# A nanobody against a helical surface of Haloferax sigma-70

The target is a Haloferax protein annotated as RNA polymerase subunit sigma-70, and the sequence used may be a single domain of it. The site consists of its N-terminal helix, part of a second helix and nearby loops, where hydrophobic and charged side chains lie together. The binder is a nanobody of 117 residues.

Target sequence: MDSNIITEVYALPERLGLPYAFTRIDAVYIWTLGGYQVARNPDDYPIFVAVLESDVSSWQSFFEEYHIPSAFERQPETEVEGPLQVVLEPRPNLSTTTVEGHPVITLQETLEYARENSCHFGSAIPVLQEQYDATEE

Starting nanobody: QVQLQESGGGLVQAGGSLRLSCKASGIAVSDVFTTWYRQAPGKERELVALIWSAGYTSTVDSVKGRFTISRDNVQNTVYLEMNNLKPEDTAVYYCNAFDATTREDYWGQGTQVTVSS

Predicted structure:
């Protein structure tokens, strides 16, 4: 997928002004400073955003304004209009940090996610672990 | 140093057509996310159409099939082609360019479109 569109995708949620954090695959990408990429379908580029449960309607309206489909789980390409979709992960609370200007779930949670999905992220785990160990200093 | 200049507005009868232009300088239209907005007096600004830096486009339902957004990278210009205009399309039309790398928005001064019945 075009690098400009990835940059635009990651910048868009900030425009609403509500709390959020990138999660799942996007959290691994952000914490590895773009050093770990998972091949994605160039015509279907989902982003994973954790949001507060109380804000779900506002996020849905926001993405609808930009004609970006949003749902609580990844939708089939045949049901998605345009190049992007958003997977919203509602939470009662958000624990976030900022990496390279992007709000993201904690490194600990990202490590847990990567370990639970090690068939996809096995080579990322040592990178994330080294980063985690450095913050103990 | 970045400037956007809208043009092509005017007075038109219902059912008529106009093409708006957003000429950019100081930034390439192929590098930004460009949006056309409109604002009628006393109303909030509303999104009309958009084009991503990669060239994907969309339009809101109220103008779908009547308005088309397009881009000419050589002329560094984004267009809004408006057909079958209706009185409710009367508004000031603005282009916005968003540079996702710098997180900066740029706005034009707007161009008036007036559709008489």
């Amino acid at each position: 997928m075009d690098s400009n569109i990835i940059t635009e995708v990651y910048a868009l949620p900030e425009r609403l002004g509500l709390p959020y954090a990138f999660t799942r695959i996007d959290a691994v990408y952000i914490w590895t400073l773009g050093g770990y990429q998972v091949a994605r379908n160039p015509d279907d580029y989902p982003i994973f955003v954790a949001v507060l449960e109380s804000d779900v309607s506002s996020w849905q309206s926001f993405f609808e304004e930009y004609h970006i489909p949003s749902a609580f789980e990844r939708q089939p390409e045949t049901e998605v209009e345009g190049p992007l979709q958003v997977v919203l992960e509602p939470r009662p609370n958000l624990s976030t940090t900022t990496v390279e200007g992007h709000p993201v779930i904690t490194l600990q949670e990202t490590l847990e996610y990567a370990r639970e999905n090690s068939c996809h992220f096995g080579s990322a785990i040592p990178v994330l672990q080294e980063q985690y160990d450095a913050t103990e200093e | 140093q970045v400037q956007l200049q809208e043009s092509g507005g005017g007075l038109v009868q219902a059912g008529g057509s106009l093409r708006l232009s957003c000429k950019a300088s100081g930034i390439a239209v192929s590098d930004v996310f460009t949006t056309w907005y409109r604002q009628a007096p006393g109303k909030e600004r509303e999104l009309v159409a958009l084009i991503w830096s990669a060239g994907y486009t969309s339009t809101v339902d109220s103008v779908k099939g009547r308005f088309t957004i397009s881009r000419d990278n050589v002329q560094n210009t984004v267009y809004l082609e408006m057909n079958n205009l209706k009185p409710e399309d009367t508004a000031v039309y603005y282009c916005n360019a968003f540079d996702a790398t710098t997180r900066e928005d740029y706005w034009g001064q707007g161009t008036q479109v007036t559709v008489s019945s």

Residues are numbered sequentially along each chain, without an antibody numbering scheme. All structures and binding outcomes here are computed predictions, with no affinity measurements behind them.

In the starting model, the nanobody's CDR3 lies along the N-terminal helix, where its R103 and D105 form salt bridges with target E14 and R15. From CDR2, S53 hydrogen-bonds to target E8, while L50 rests on target Y66. Each mutant is made from, and compared with, the best design so far, called the parent sequence. All replacements are in the nanobody.

## The surface around target E8

F33N, in CDR1, is strongly disfavored by the calculation. F33 rests its ring on target Y66 and hydrogen-bonds through its backbone to target E8, whereas the mutant cannot be placed reliably on the target. Asparagine has the same backbone, so the likelier problem is the loss of nonpolar surface against Y66.

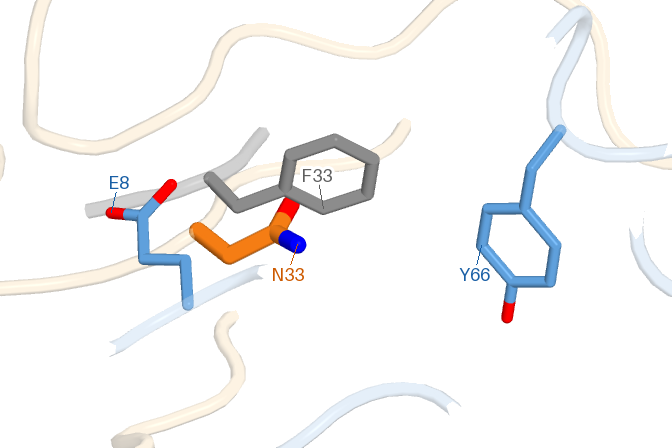
F33N beside target E8 and Y66, with the old side chain in gray, the new one in orange and target residues in blue. Throughout, dashed lines are the polar contacts of just the one model drawn; the text goes by what most predictions agree on, which may be fewer bonds.

A100V, in CDR3, is predicted to impair binding severely. The alanine sits against T7 and E8 of the target helix, and with valine no dependable arrangement of the complex emerges. There may be too little room for a branched side chain.

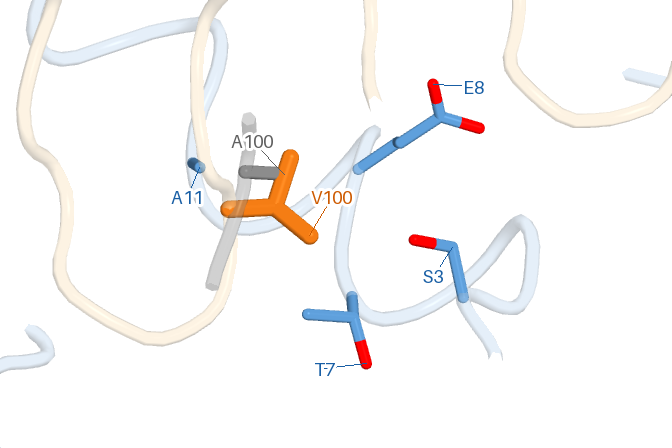
A100V with target S3, T7, E8 and A11.

With W52M, in CDR2, predicted binding is reduced. The tryptophan spans target I5, E8 and I68, linking two parts of the site, while the mutant's binding geometry is uncertain. A flexible methionine is probably a poor substitute for that broad, rigid ring.

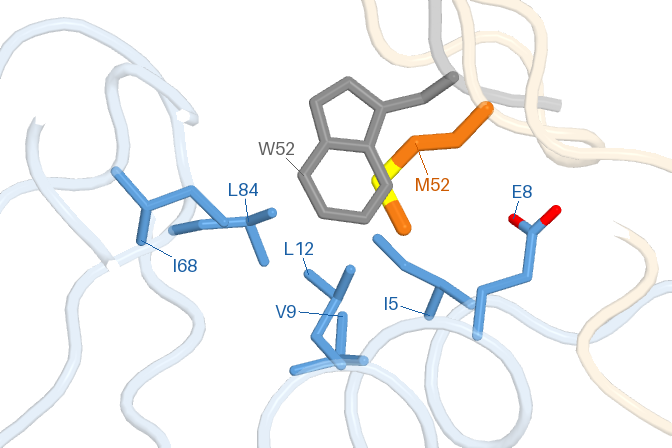
W52M among target I5, E8, V9, L12, I68 and L84.

F98W, in CDR3, is predicted to improve binding. Phenylalanine touches target A11 and R15; tryptophan keeps both and also reaches L12. The extra nonpolar contact plausibly outweighs the accompanying loss of the backbone hydrogen bond from nanobody F33 to target E8. This mutant becomes the parent sequence.

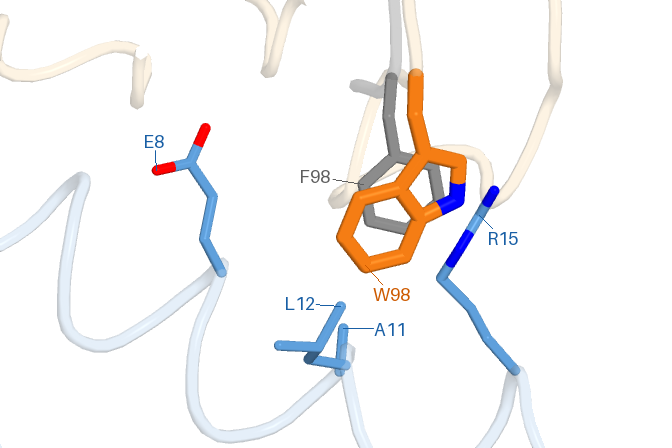
F98W against target E8, A11, L12 and R15.

## Target Y66, H67 and the P83 loop

F33L is predicted to be tolerated, with no clear gain or loss. In the parent sequence, F33 leans on target E8 and Y66. Leucine keeps the Y66 contact, and the backbone hydrogen bond to E8 returns. Together with F33N, this suggests that the position needs a hydrophobic side chain, though not necessarily an aromatic one. The parent sequence stays as it is.

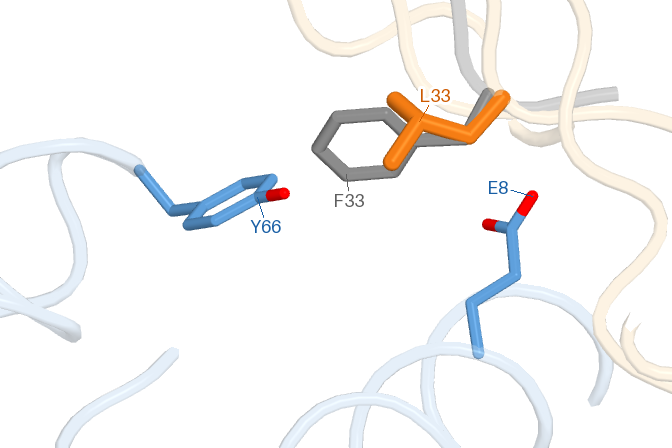
F33L beside target E8 and Y66.

T59Q, in CDR2, leaves predicted binding unchanged. Both residues hydrogen-bond to target H67 through the nanobody backbone, an interaction that should depend little on the side chain. The replacement is not kept.

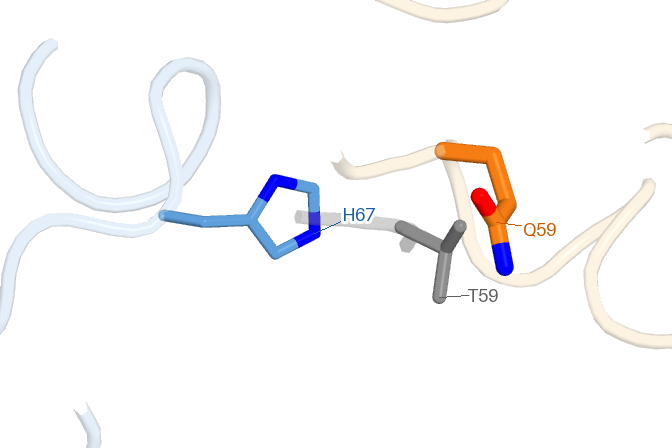
T59Q next to target H67.

S30L/F33L/Y56W, spanning CDR1 and CDR2, is favored by the calculation. Y56 contacts target I5 and P83, and the larger tryptophan extends this to P42, Y45 and L84, a largely nonpolar patch suited to an indole ring. L33 again recovers the backbone hydrogen bond to target E8, and L30 grazes target N4, where serine has no persistent contact.

Elsewhere, nanobody D31 gains a hydrogen bond to target N4, and nanobody A54 and W98 meet target I5 and E8, respectively. Contacts from L47 to target E65 and from W52 to target V9 disappear. The wider reach of W56 is an attractive explanation, but its contribution cannot be separated from those of the other replacements. All three enter the parent sequence.

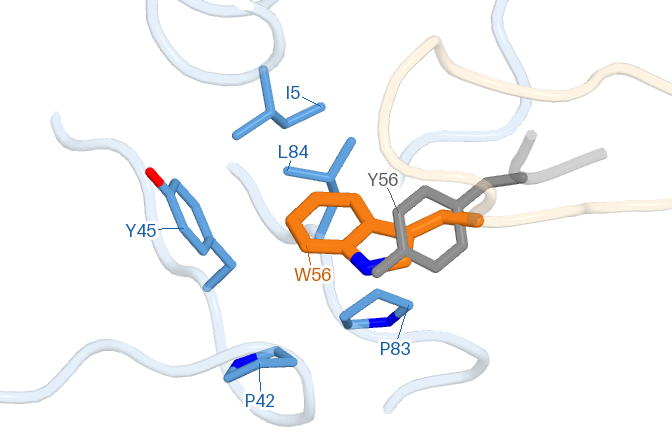
Y56W with target I5, P42, Y45, P83 and L84.

## Along the helix from N4 to R15

The CDR3 mutant A100H/R103G/D105F is predicted to be highly damaging. Histidine still meets target T7 and E8, but glycine gives up the arginine's contact with target A11 and its salt bridge to E14. Phenylalanine lies against target R15 without the aspartate's complementary charge. The contacts from D31 to target N4 and from W98 to target E8 also lapse. Losing two salt bridges is a likely cause, although crowding at position 100 could matter as much.

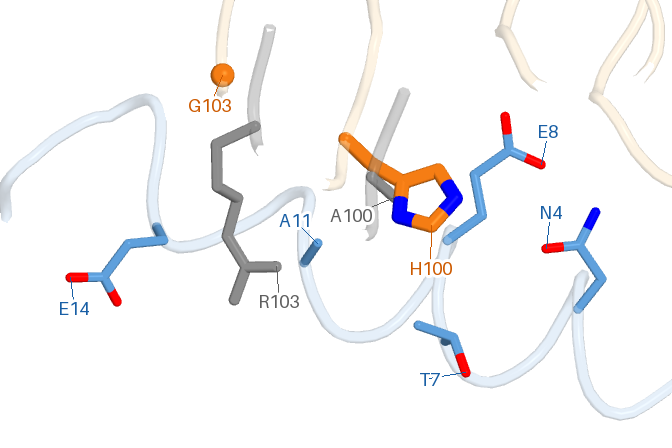
A100H and R103G with target N4, T7, E8, A11 and E14.

L30Y is disfavored by the calculation. Either CDR1 side chain only brushes target N4, so the local contacts do not explain the result. The effect may be indirect, since W56 loses target P42 and Y45, and W98 loses target E8.

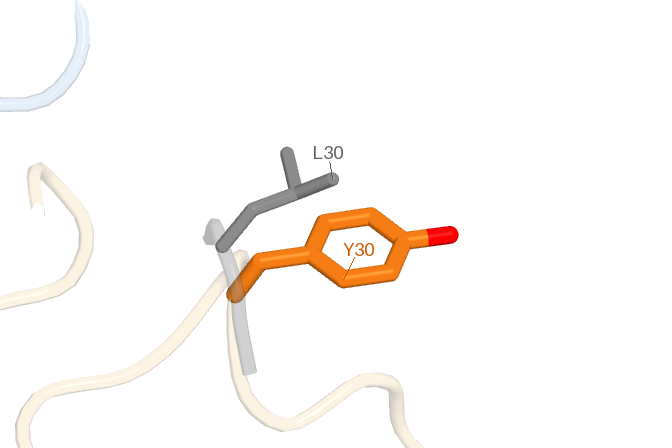
L30Y, with no target residue near enough to be drawn.

Predicted binding is greatly reduced by the reversion W98F. The smaller ring holds target A11 and R15 but no longer reaches E8 or L12. The hydrogen bond from D31 to target N4 and the salt bridge from R103 to target E14 are lost too, and gains elsewhere, including renewed contact with target E65 and V9, do not compensate. Tryptophan appears both to cover the helix and to help position its neighbors.

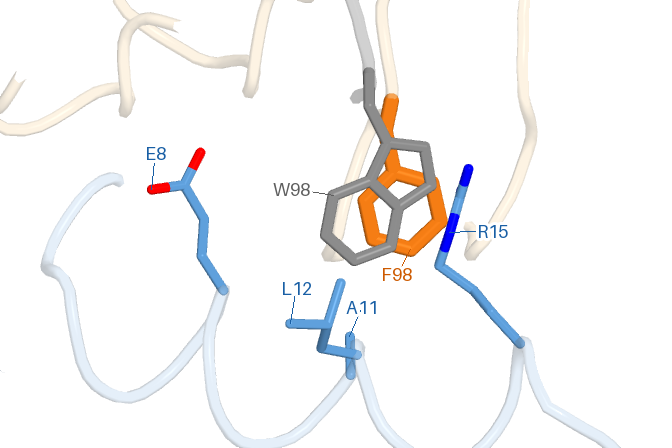
W98F against target E8, A11, L12 and R15.

A100Y is predicted to impair binding sharply. Tyrosine touches the same target residues as alanine, T7 and E8, but D31 and L33 lose their hydrogen bonds to the target, and W52 parts from target I5. As with valine, added bulk here probably keeps the nanobody from seating closely.

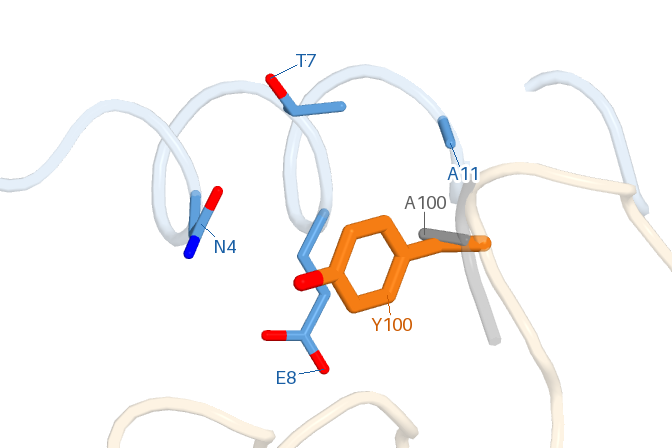
A100Y with target N4, T7, E8 and A11.

W98Y is strongly disfavored by the calculation. Like phenylalanine, tyrosine retains target A11 and R15 and misses E8 and L12. Nanobody R103 also loses its contact with target A11 and its salt bridge to E14. Aromatic character alone seems insufficient, and the extent of the fused ring is the likely requirement. The parent sequence still carries S30L/F33L/Y56W/F98W.

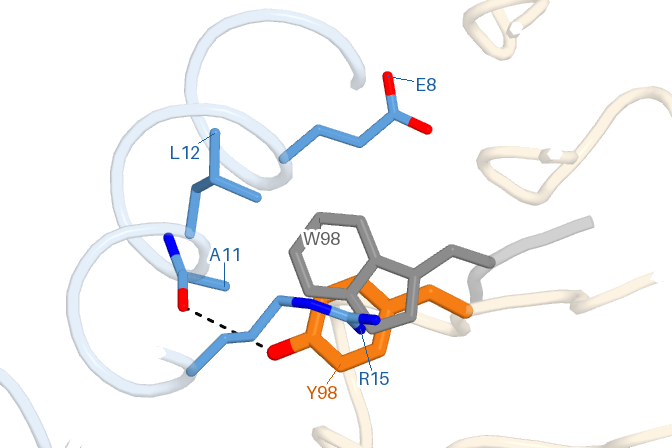
W98Y against target E8, A11, L12 and R15.

## Target I5 and the rim of the site

A54N, in CDR2, is predicted to be advantageous. Both residues contact target I5, and the amide makes no identified hydrogen bond, so the position itself offers no clear explanation. Further away, W52 regains target V9 and framework K64 comes against target E81, while W56 releases target L84. A small adjustment of the whole interface may be responsible. N54 joins the parent sequence.

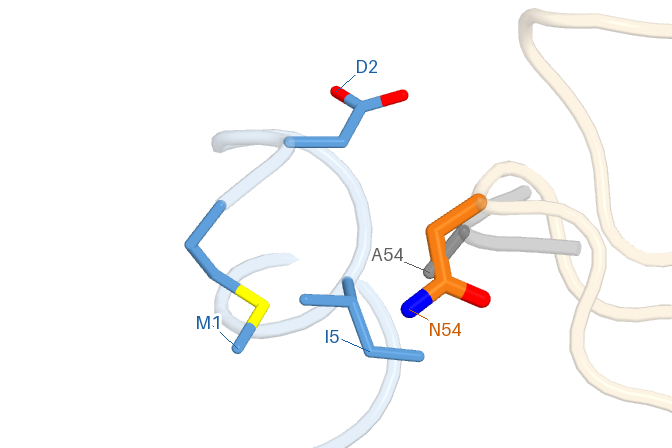
A54N near target M1, D2 and I5.

With A28T, in CDR1, predicted binding is essentially unchanged. Neither residue maintains contact with the target, as expected of a position outside the interface. Alanine is retained.

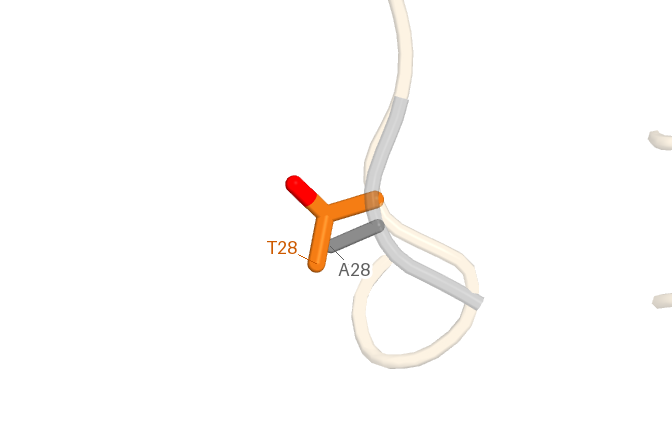
A28T, with no target residue close enough to be shown.

The triple reversion L30S/W56Y/W98F is predicted to be very damaging. Serine loses the glancing contact with target N4. Tyrosine keeps target P83 and hydrogen-bonds to the backbone of target G82, but leaves I5, P42 and Y45. Phenylalanine again falls short of target L12, although W52 now touches it. Because W98F alone is strongly disfavored in an earlier parent sequence, the result does not establish the separate value of L30 or W56.

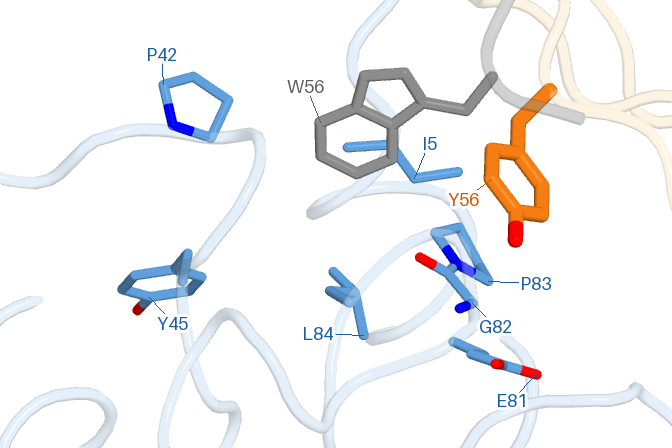
W56Y with target I5, P42, Y45, E81, G82, P83 and L84.

## The interface as a whole

The best design is S30L/F33L/A54N/Y56W/F98W. Its predicted binding is greatly improved over that of the starting nanobody, and its interface is modelled with confidence.

Final nanobody: QVQLQESGGGLVQAGGSLRLSCKASGIAVLDVLTTWYRQAPGKERELVALIWSNGWTSTVDSVKGRFTISRDNVQNTVYLEMNNLKPEDTAVYYCNAWDATTREDYWGQGTQVTVSS

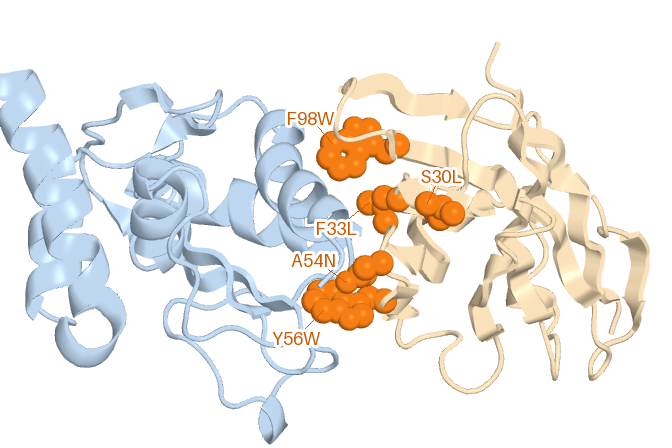
The final complex, with the target in pale blue, the nanobody in pale orange and the side chains that differ from the start as orange spheres.

The predictions favor broad rings over the target's nonpolar surface. The clearest case is nanobody W98, on target A11, L12 and R15. W52 covers target I5, E8, V9, I68 and L84, and W56 extends to target P42, Y45 and P83, although the support for W56 comes only from combined replacements. Position 100 calls for a side chain as small as alanine, and position 33 for a hydrophobic one, either leucine or phenylalanine.

Around this core, the favored design supplies polar partners: D31 for target N4, S53 and the backbone of L33 for target E8, and the complementary charges of R103, D105 and K64 for target E14, R15 and E81. Asparagine is preferred to alanine at 54, and leucine to tyrosine at 30, for less evident reasons. The calculations argue against smaller rings at 98, methionine at 52, added bulk at 100, a small polar residue at 33 and, less certainly, removal of the CDR3 charges.